# Shaping a minibinder for phosphopantetheine adenylyltransferase

Target sequence: MRVIVGGTFDLLHAGHKALLSCAFEKAGEGGAVYIGLSADSFANRKSHPVHPYAERRAKLIRWIESAGFSASHSYTIEPLYGQYGEALSAEFDALVVSFETYPAGERINEMRKAAGRSPVELVRVPCVTAEDGKAVSTTRIYEGEVTQSGAVLR

Starting binder sequence: SPRTPEEIYERLLDAMLAFIRGLPEGDEEAVEELESAYTEFVREMGPDASPEEDIELIRRTAREGLSDEFFALILRNVHLGANFLYN

The two are predicted to dock like this:
Amino acid sequence: MRVIVGGTFDLLHAGHKALLSCAFEKAGEGGAVYIGLSADSFANRKSHPVHPYAERRAKLIRWIESAGFSASHSYTIEPLYGQYGEALSAEFDALVVSFETYPAGERINEMRKAAGRSPVELVRVPCVTAEDGKAVSTTRIYEGEVTQSGAVLR
Amino acid sequence: SPRTPEEIYERLLDAMLAFIRGLPEGDEEAVEELESAYTEFVREMGPDASPEEDIELIRRTAREGLSDEFFALILRNVHLGANFLYN
Repeated sequence: MRVIVGGTFDLLHAGHKALLSCAFEKAGEGGAVYIGLSADSFANRKSHPVHPYAERRAKLIRWIESAGFSASHSYTIEPLYGQYGEALSAEFDALVVSFETYPAGERINEMRKAAGRSPVELVRVPCVTAEDGKAVSTTRIYEGEVTQSGAVLR
Repeated sequence: SPRTPEEIYERLLDAMLAFIRGLPEGDEEAVEELESAYTEFVREMGPDASPEEDIELIRRTAREGLSDEFFALILRNVHLGANFLYN
């Protein structure tokens, strides 16, 4: 299958790893994962600094390779803004979404239906929670509330 | 009051849907609204780069019909905007 997942993936935390693992598992053996990685100009609009695109990309590749996904899958990492990659122009089988981004997936399928296209499958990934029952997020890590694994800090 | 990031995002989604529903006849108001909503979205939430290539794609789509390239634009902005706002 051809599966899409997107995000900023800064400070690659447990929630990010769950999204990415889900994408590779959904793609299956011999499948392809297309990873949309936020460009710096977009990422720098957040309330905290974000590592440069090249650094985020390098850490993302390192984790994907250490997890062993490339043994049975292919993947592409493309910037999401300012460029049209050929991979993103092709038809896709599935889009990985979280609880919070699932409504955007539904809006994509509403637009596809209006255009006479088949829906893409929305693959929901449960939110990864920290020890305090709140979601792990890059903002909370930068603010010193949680670690990348979801441990709560004082 | 100025629009919140959430309102800018929802305006874009509504404009995209209205634009698609106006095809193939074309709806000048829907085209203009999508161009305006996309420009605001890029300015407030998107890259520093000019949206000119994407505006031209929108205009070309209005003239020539839907394409995989246009749906890549939708996927990129709808999914990424949601990730920015809610993750």

The target is phosphopantetheine adenylyltransferase from Methanocorpusculum sp. Helix 1 of the 87-residue binder lies against the target helix bearing R107, M111 and A115. Binder helix 4 spans a hydrophobic surface around target L95 and I108, the target loop containing L80 and Y81, and the target helix carrying F42 and R45.

All structures here are predicted, and every effect on binding is computed from them rather than measured. Each design adds swaps to the template, meaning the best binder so far. Swaps always refer to the binder, and target residues are labelled as such.

## The binder's loops and helix 4

Q: Judge the design with R43W, G46Y and S67W: does predicted binding drop?

A: Yes, it drops, and the template stays. W43 in helix 2 and W67 in a loop only graze the target, like the residues they replace. Loop residue Y46 settles against target L80 and Y81, while binder F41 and P47 lose their packing on that tyrosine. The added bulk may displace contacts as much as add them.

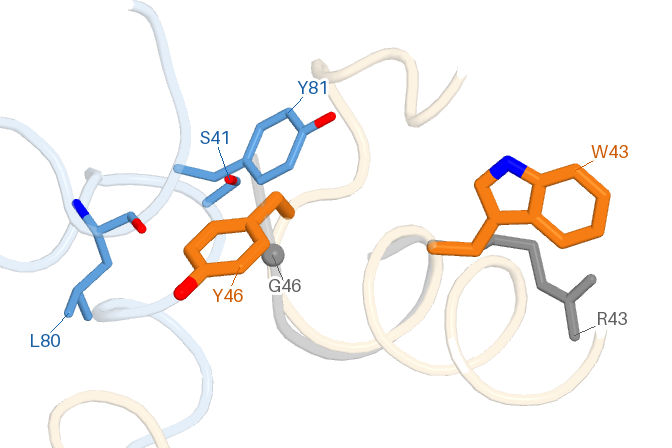
G46Y and R43W near target S41, L80 and Y81, with the old binder laid onto the new pose, old side chains gray, new ones orange and target residues blue. The close-ups each come from a single predicted structure, whose polar contacts are dashed; some don't hold up in repeat predictions, and the text doesn't count them.

Q: Would L17N, F71Q, R76Y and N87Q make the binder better?

A: Probably not; it looks far worse and is discarded. No reliable pose emerges, so the new contacts are unknown. In the template, L17 rests on target E110 and M111, and F71 on target R112, A115 and R117. Making both polar plausibly removes useful hydrophobic packing, though any of the swaps could contribute.

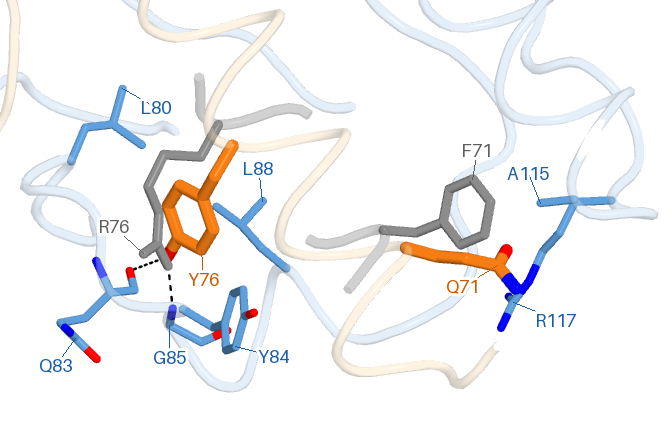
R76Y and F71Q with target L80, Q83, Y84, A115 and R117.

Q: Is the design with R21K and R76M predicted to bind worse than the template?

A: No, they're comparable, and the template stands. K21 remains at the fringe of the interface. In helix 4, M76 keeps the arginine's packing against target L80 and Y84 but lacks its hydrogen bond to the backbone of target Q83, suggesting that this bond is dispensable.

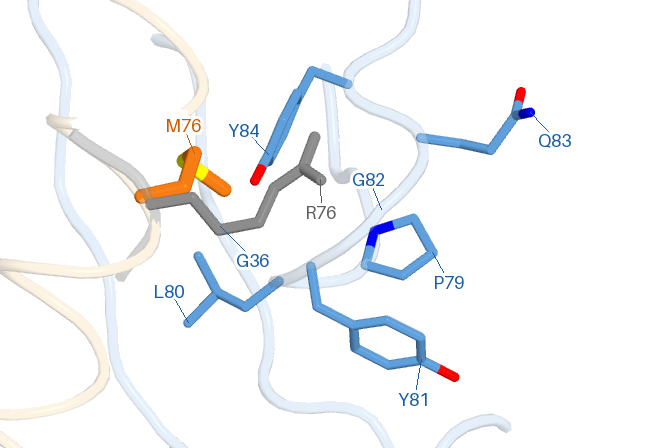
R76M beside target L80, Q83 and Y84.

Q: Are L17V, N77H and L80E together favourable or unfavourable for binding?

A: Unfavourable, by prediction, so none is kept. V17 retains the leucine's partners, but H77 loses the hydrogen bond to target Y81. E80 lies against target G36 and L80, giving up the leucine's contacts with target F42 and Y81. A carboxylate may be costly in such nonpolar surroundings, although its effect is not isolated.

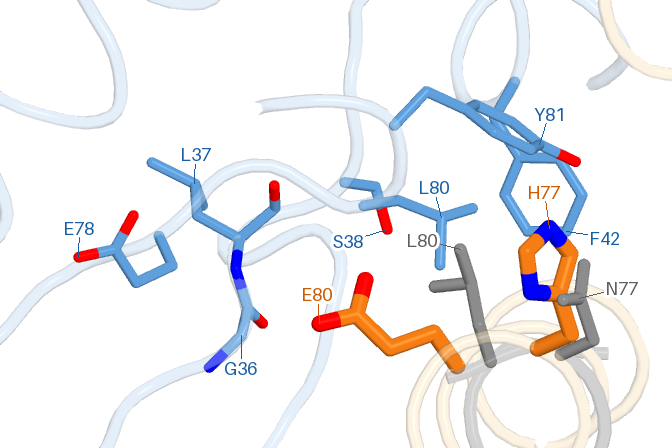
L80E and N77H among target G36, F42, L80 and Y81.

## Around the target's strands

Q: How is predicted binding affected by E25S and N83I?

A: Positively, and this design becomes the template. Loop position 25 has no lasting target contact before or after. Near the end of helix 4, N83 only brushes the target, whereas I83 packs against target G6 and G7. Glycines leave a strand's backbone accessible, which may suit a nonpolar side chain, but the two swaps are not tested separately.

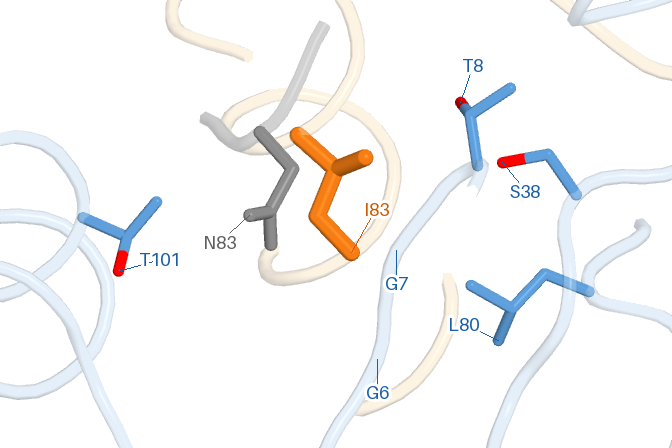
N83I beside target G6, G7 and T101.

Q: True or false: S50D and F84Y would cost the binder some of its binding.

A: False; predicted binding is retained, and the template is unchanged. Loop position 50 stays clear of the target. Y84 keeps the phenylalanine's contacts with target F42 and R45 while losing target K46, so the added hydroxyl seems tolerated.

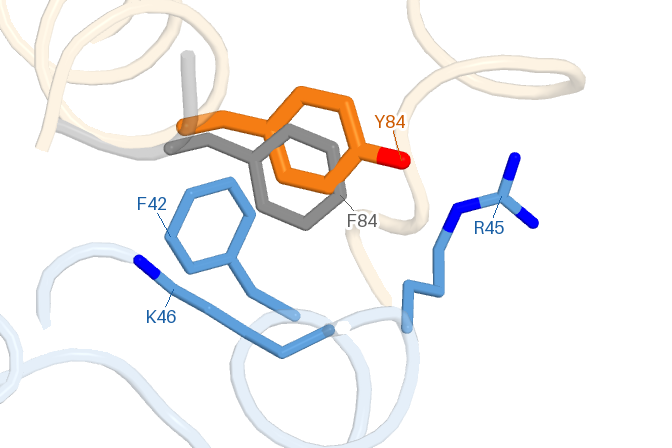
F84Y with target F42, R45 and K46.

Q: Judge the design with G46I, F71M and H79L: does predicted binding drop?

A: No, it climbs, and all three swaps carry forward. I46 trades a backbone hydrogen bond to target R45 for packing on target Y81. M71 keeps target R112 and A115, and touches target A90 in place of R117. Position 79 shifts from target V5 and G6 to target L95 and I108, aliphatic partners that plausibly suit leucine. The gain belongs to the set.

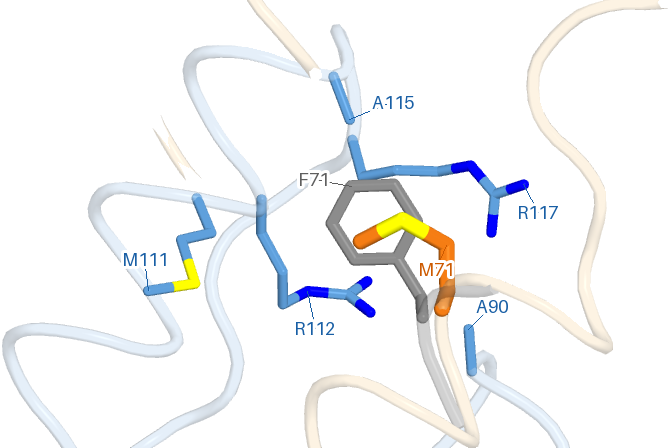
F71M near target A90, R112, A115 and R117.

Q: Would L75V and L79Y make the binder better?

A: Probably not; it looks unchanged, so both leucines stay. V75 adds target F92 to its contact with target I108. Y79 keeps target L95, leaves target I108, and hydrogen-bonds to the backbone of target G6 and V96. The cost of stripping water from those polar groups may offset the new bonds.

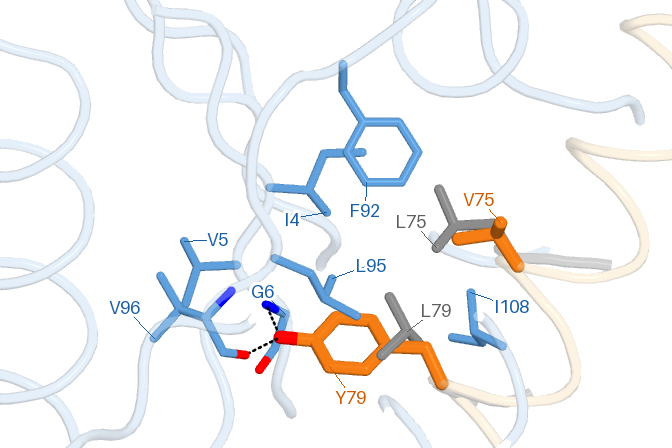
L79Y and L75V among target G6, F92, L95, V96 and I108.

## Along the flanks of helix 4

Q: Is the design with P47I, A72S, L80I and F84Y predicted to bind worse than the template?

A: No, it's better, and it becomes the template. Loop residue I47 leaves the proline's partner, target F42, to touch target N44 and form a backbone-to-backbone hydrogen bond with target S41. S72 bonds to the backbone of target L88, which alanine hardly reaches.

Binder I80 adds target F42 to its contacts with target S38 and L80, and the ring at 84 moves from target S41 in the current template to target R45. The new bonds and packing may work together; no single swap can claim the gain.

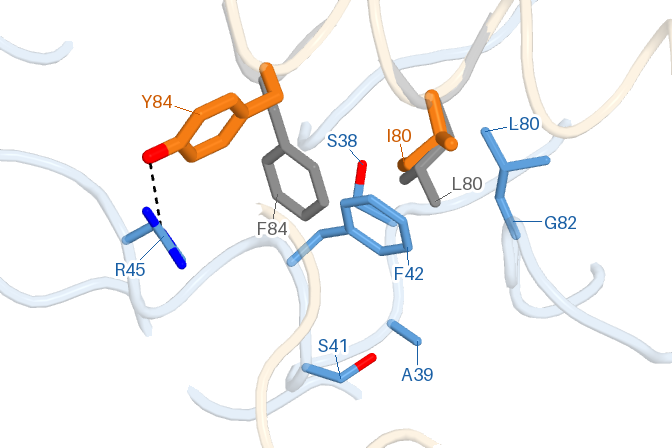
L80I and F84Y with target S38, F42, R45 and L80.

Q: Are E10L, S72P and L79M together favourable or unfavourable for binding?

A: Unfavourable in the prediction, so the template stays. L10 in helix 1 forfeits the salt bridge to target R107. P72 loses the hydrogen bond to target L88 and may strain helix 4. M79 keeps target L95 but exchanges target I108 for I4. The lost polar links are a plausible cause.

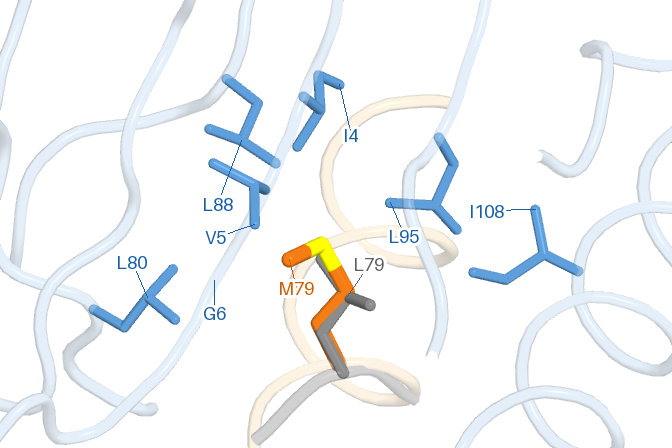
L79M among target I4, L95 and I108.

## The target helix bearing M111, and its glycine pair

Q: How is predicted binding affected by L17M, I47G and V78I?

A: Negatively, and the swaps are dropped. M17 keeps the same partners, and I78 in helix 4 adds target R107 to the valine's contacts. G47, however, loses hold of target S41 and N44. Glycine may loosen this loop, though crowding from the other swaps cannot be excluded.

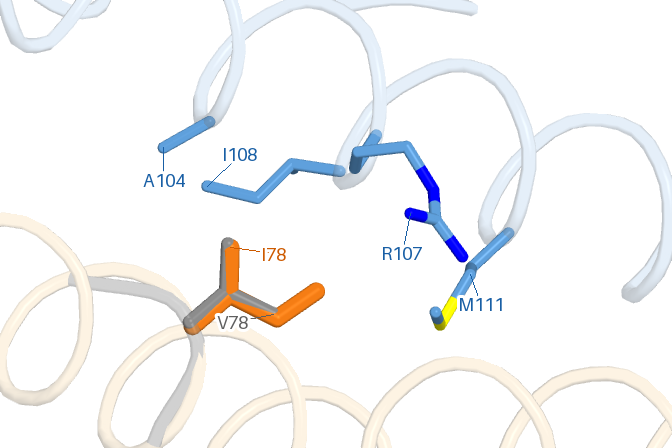
V78I against target A104, R107, I108 and M111.

Q: True or false: L66Y, D68E and I83Y would cost the binder some of its binding.

A: False; modelled binding holds steady, and the template remains. Y66 still rests on target A115. E68 keeps both the salt bridge to target R117 and the nearby like charge of target E91. Y83 covers target G6 and G7, adds a backbone hydrogen bond to the former, and reaches target L80 and T101. The contacts don't explain why this brings no gain.

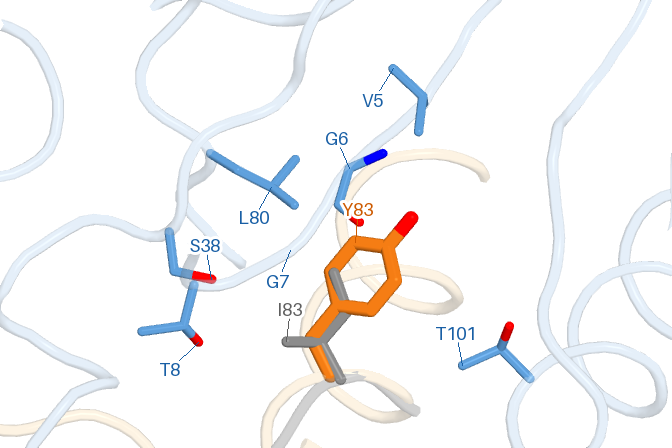
I83Y with target G6, G7, L80 and T101.

Q: Judge the design with M16V, L17K and V78Q: does predicted binding drop?

A: Yes, it drops, and nothing carries forward. V16 still touches target M111, K17 gains a salt bridge to target E110, and Q78 bonds to the backbone of target R107 while leaving target A104. Binder L13 and I20 both lose target M111. The new polar links seem a poor exchange for hydrophobic packing.

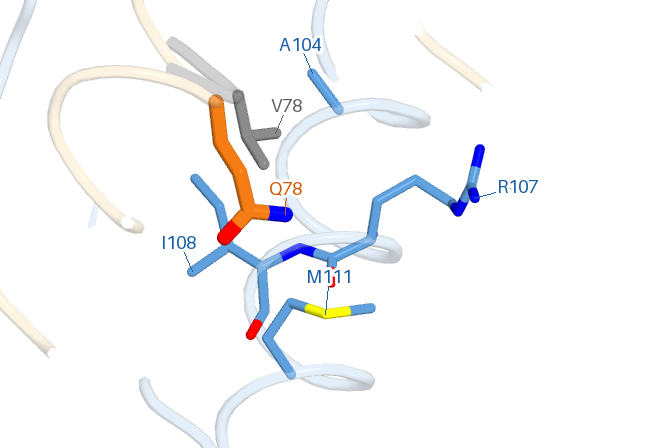
V78Q beside target A104, R107, I108 and M111.

Q: Would I20F, S67E and I83T make the binder better?

A: Probably not; it looks far worse and is set aside. F20 keeps target M111, A114 and A115, and E67 remains peripheral. T83 retains target G7 but loses G6, while binder I74 slips off target M111. A smaller, polar residue may cover the glycines poorly, but the contacts don't fully explain so large a fall.

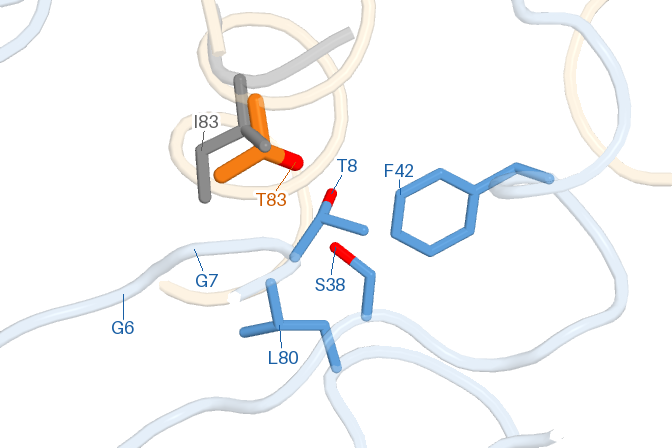
I83T near target G6, G7 and T8.

## The target's loop from Y81 to S89

Q: Is the design with A49Q and S72H predicted to bind worse than the template?

A: Yes, worse, so neither swap is kept. Loop residue Q49 gains packing on target Y81. H72 bonds to the backbone of target S89 instead of L88, while binder R76 loses target A87 and binder N77 loses target G82. The larger side chains may disturb how helix 4 sits along this loop.

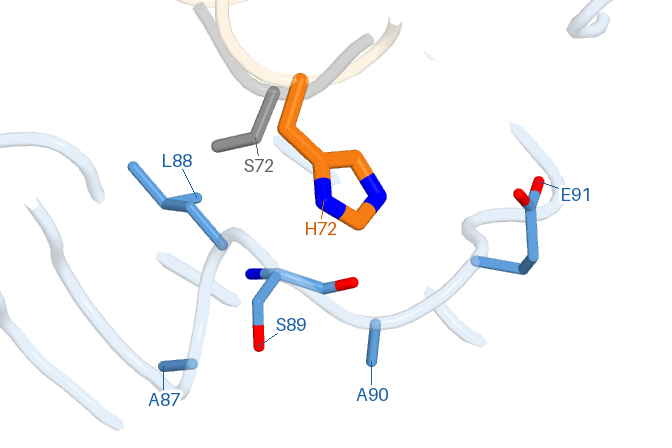
S72H beside target A87, L88 and S89.

## What this target wants

The best design carries E25S, G46I, P47I, F71M, A72S, H79L, L80I, N83I and F84Y. Its interface is confidently modelled, and it is predicted to bind far better than the starting binder.

Final binder sequence: SPRTPEEIYERLLDAMLAFIRGLPSGDEEAVEELESAYTEFVREMIIDASPEEDIELIRRTAREGLSDEFMSLILRNVLIGAIYLYN

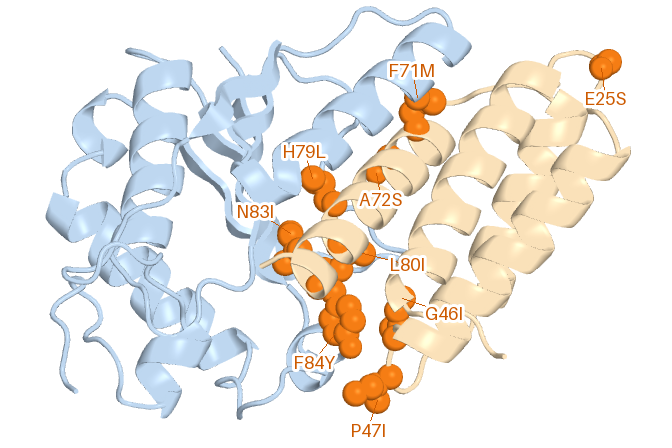
The final complex, with the target pale blue, the binder pale orange and side chains that differ from the start as orange spheres.

Because swaps come in groups, preferences at single positions are inferences. The predictions favour a largely aliphatic face on helix 4: M71 against target R112 and A115, V78 against target I108 and M111, L79 against target L95, I80 against target F42 and L80, and I83 over target G6 and G7. Tyrosine appears tolerated at 79 and 83, as does methionine at 76. On helix 1, they favour keeping L13, M16, L17 and I20 around target M111.

Around this core, the predictions favour acidic residues at 10 and 14 facing target R107, and a small hydrogen-bond donor at 72 for the backbone of target L88. Isoleucines at loop positions 46 and 47 suit the target helix bearing S41 and F42.

They argue against polar or charged residues at 17, 71, 78 and 80, glycine at 47, and proline or histidine at 72. Extra hydrogen bonds and salt bridges are not expected to help when they come at the expense of hydrophobic packing.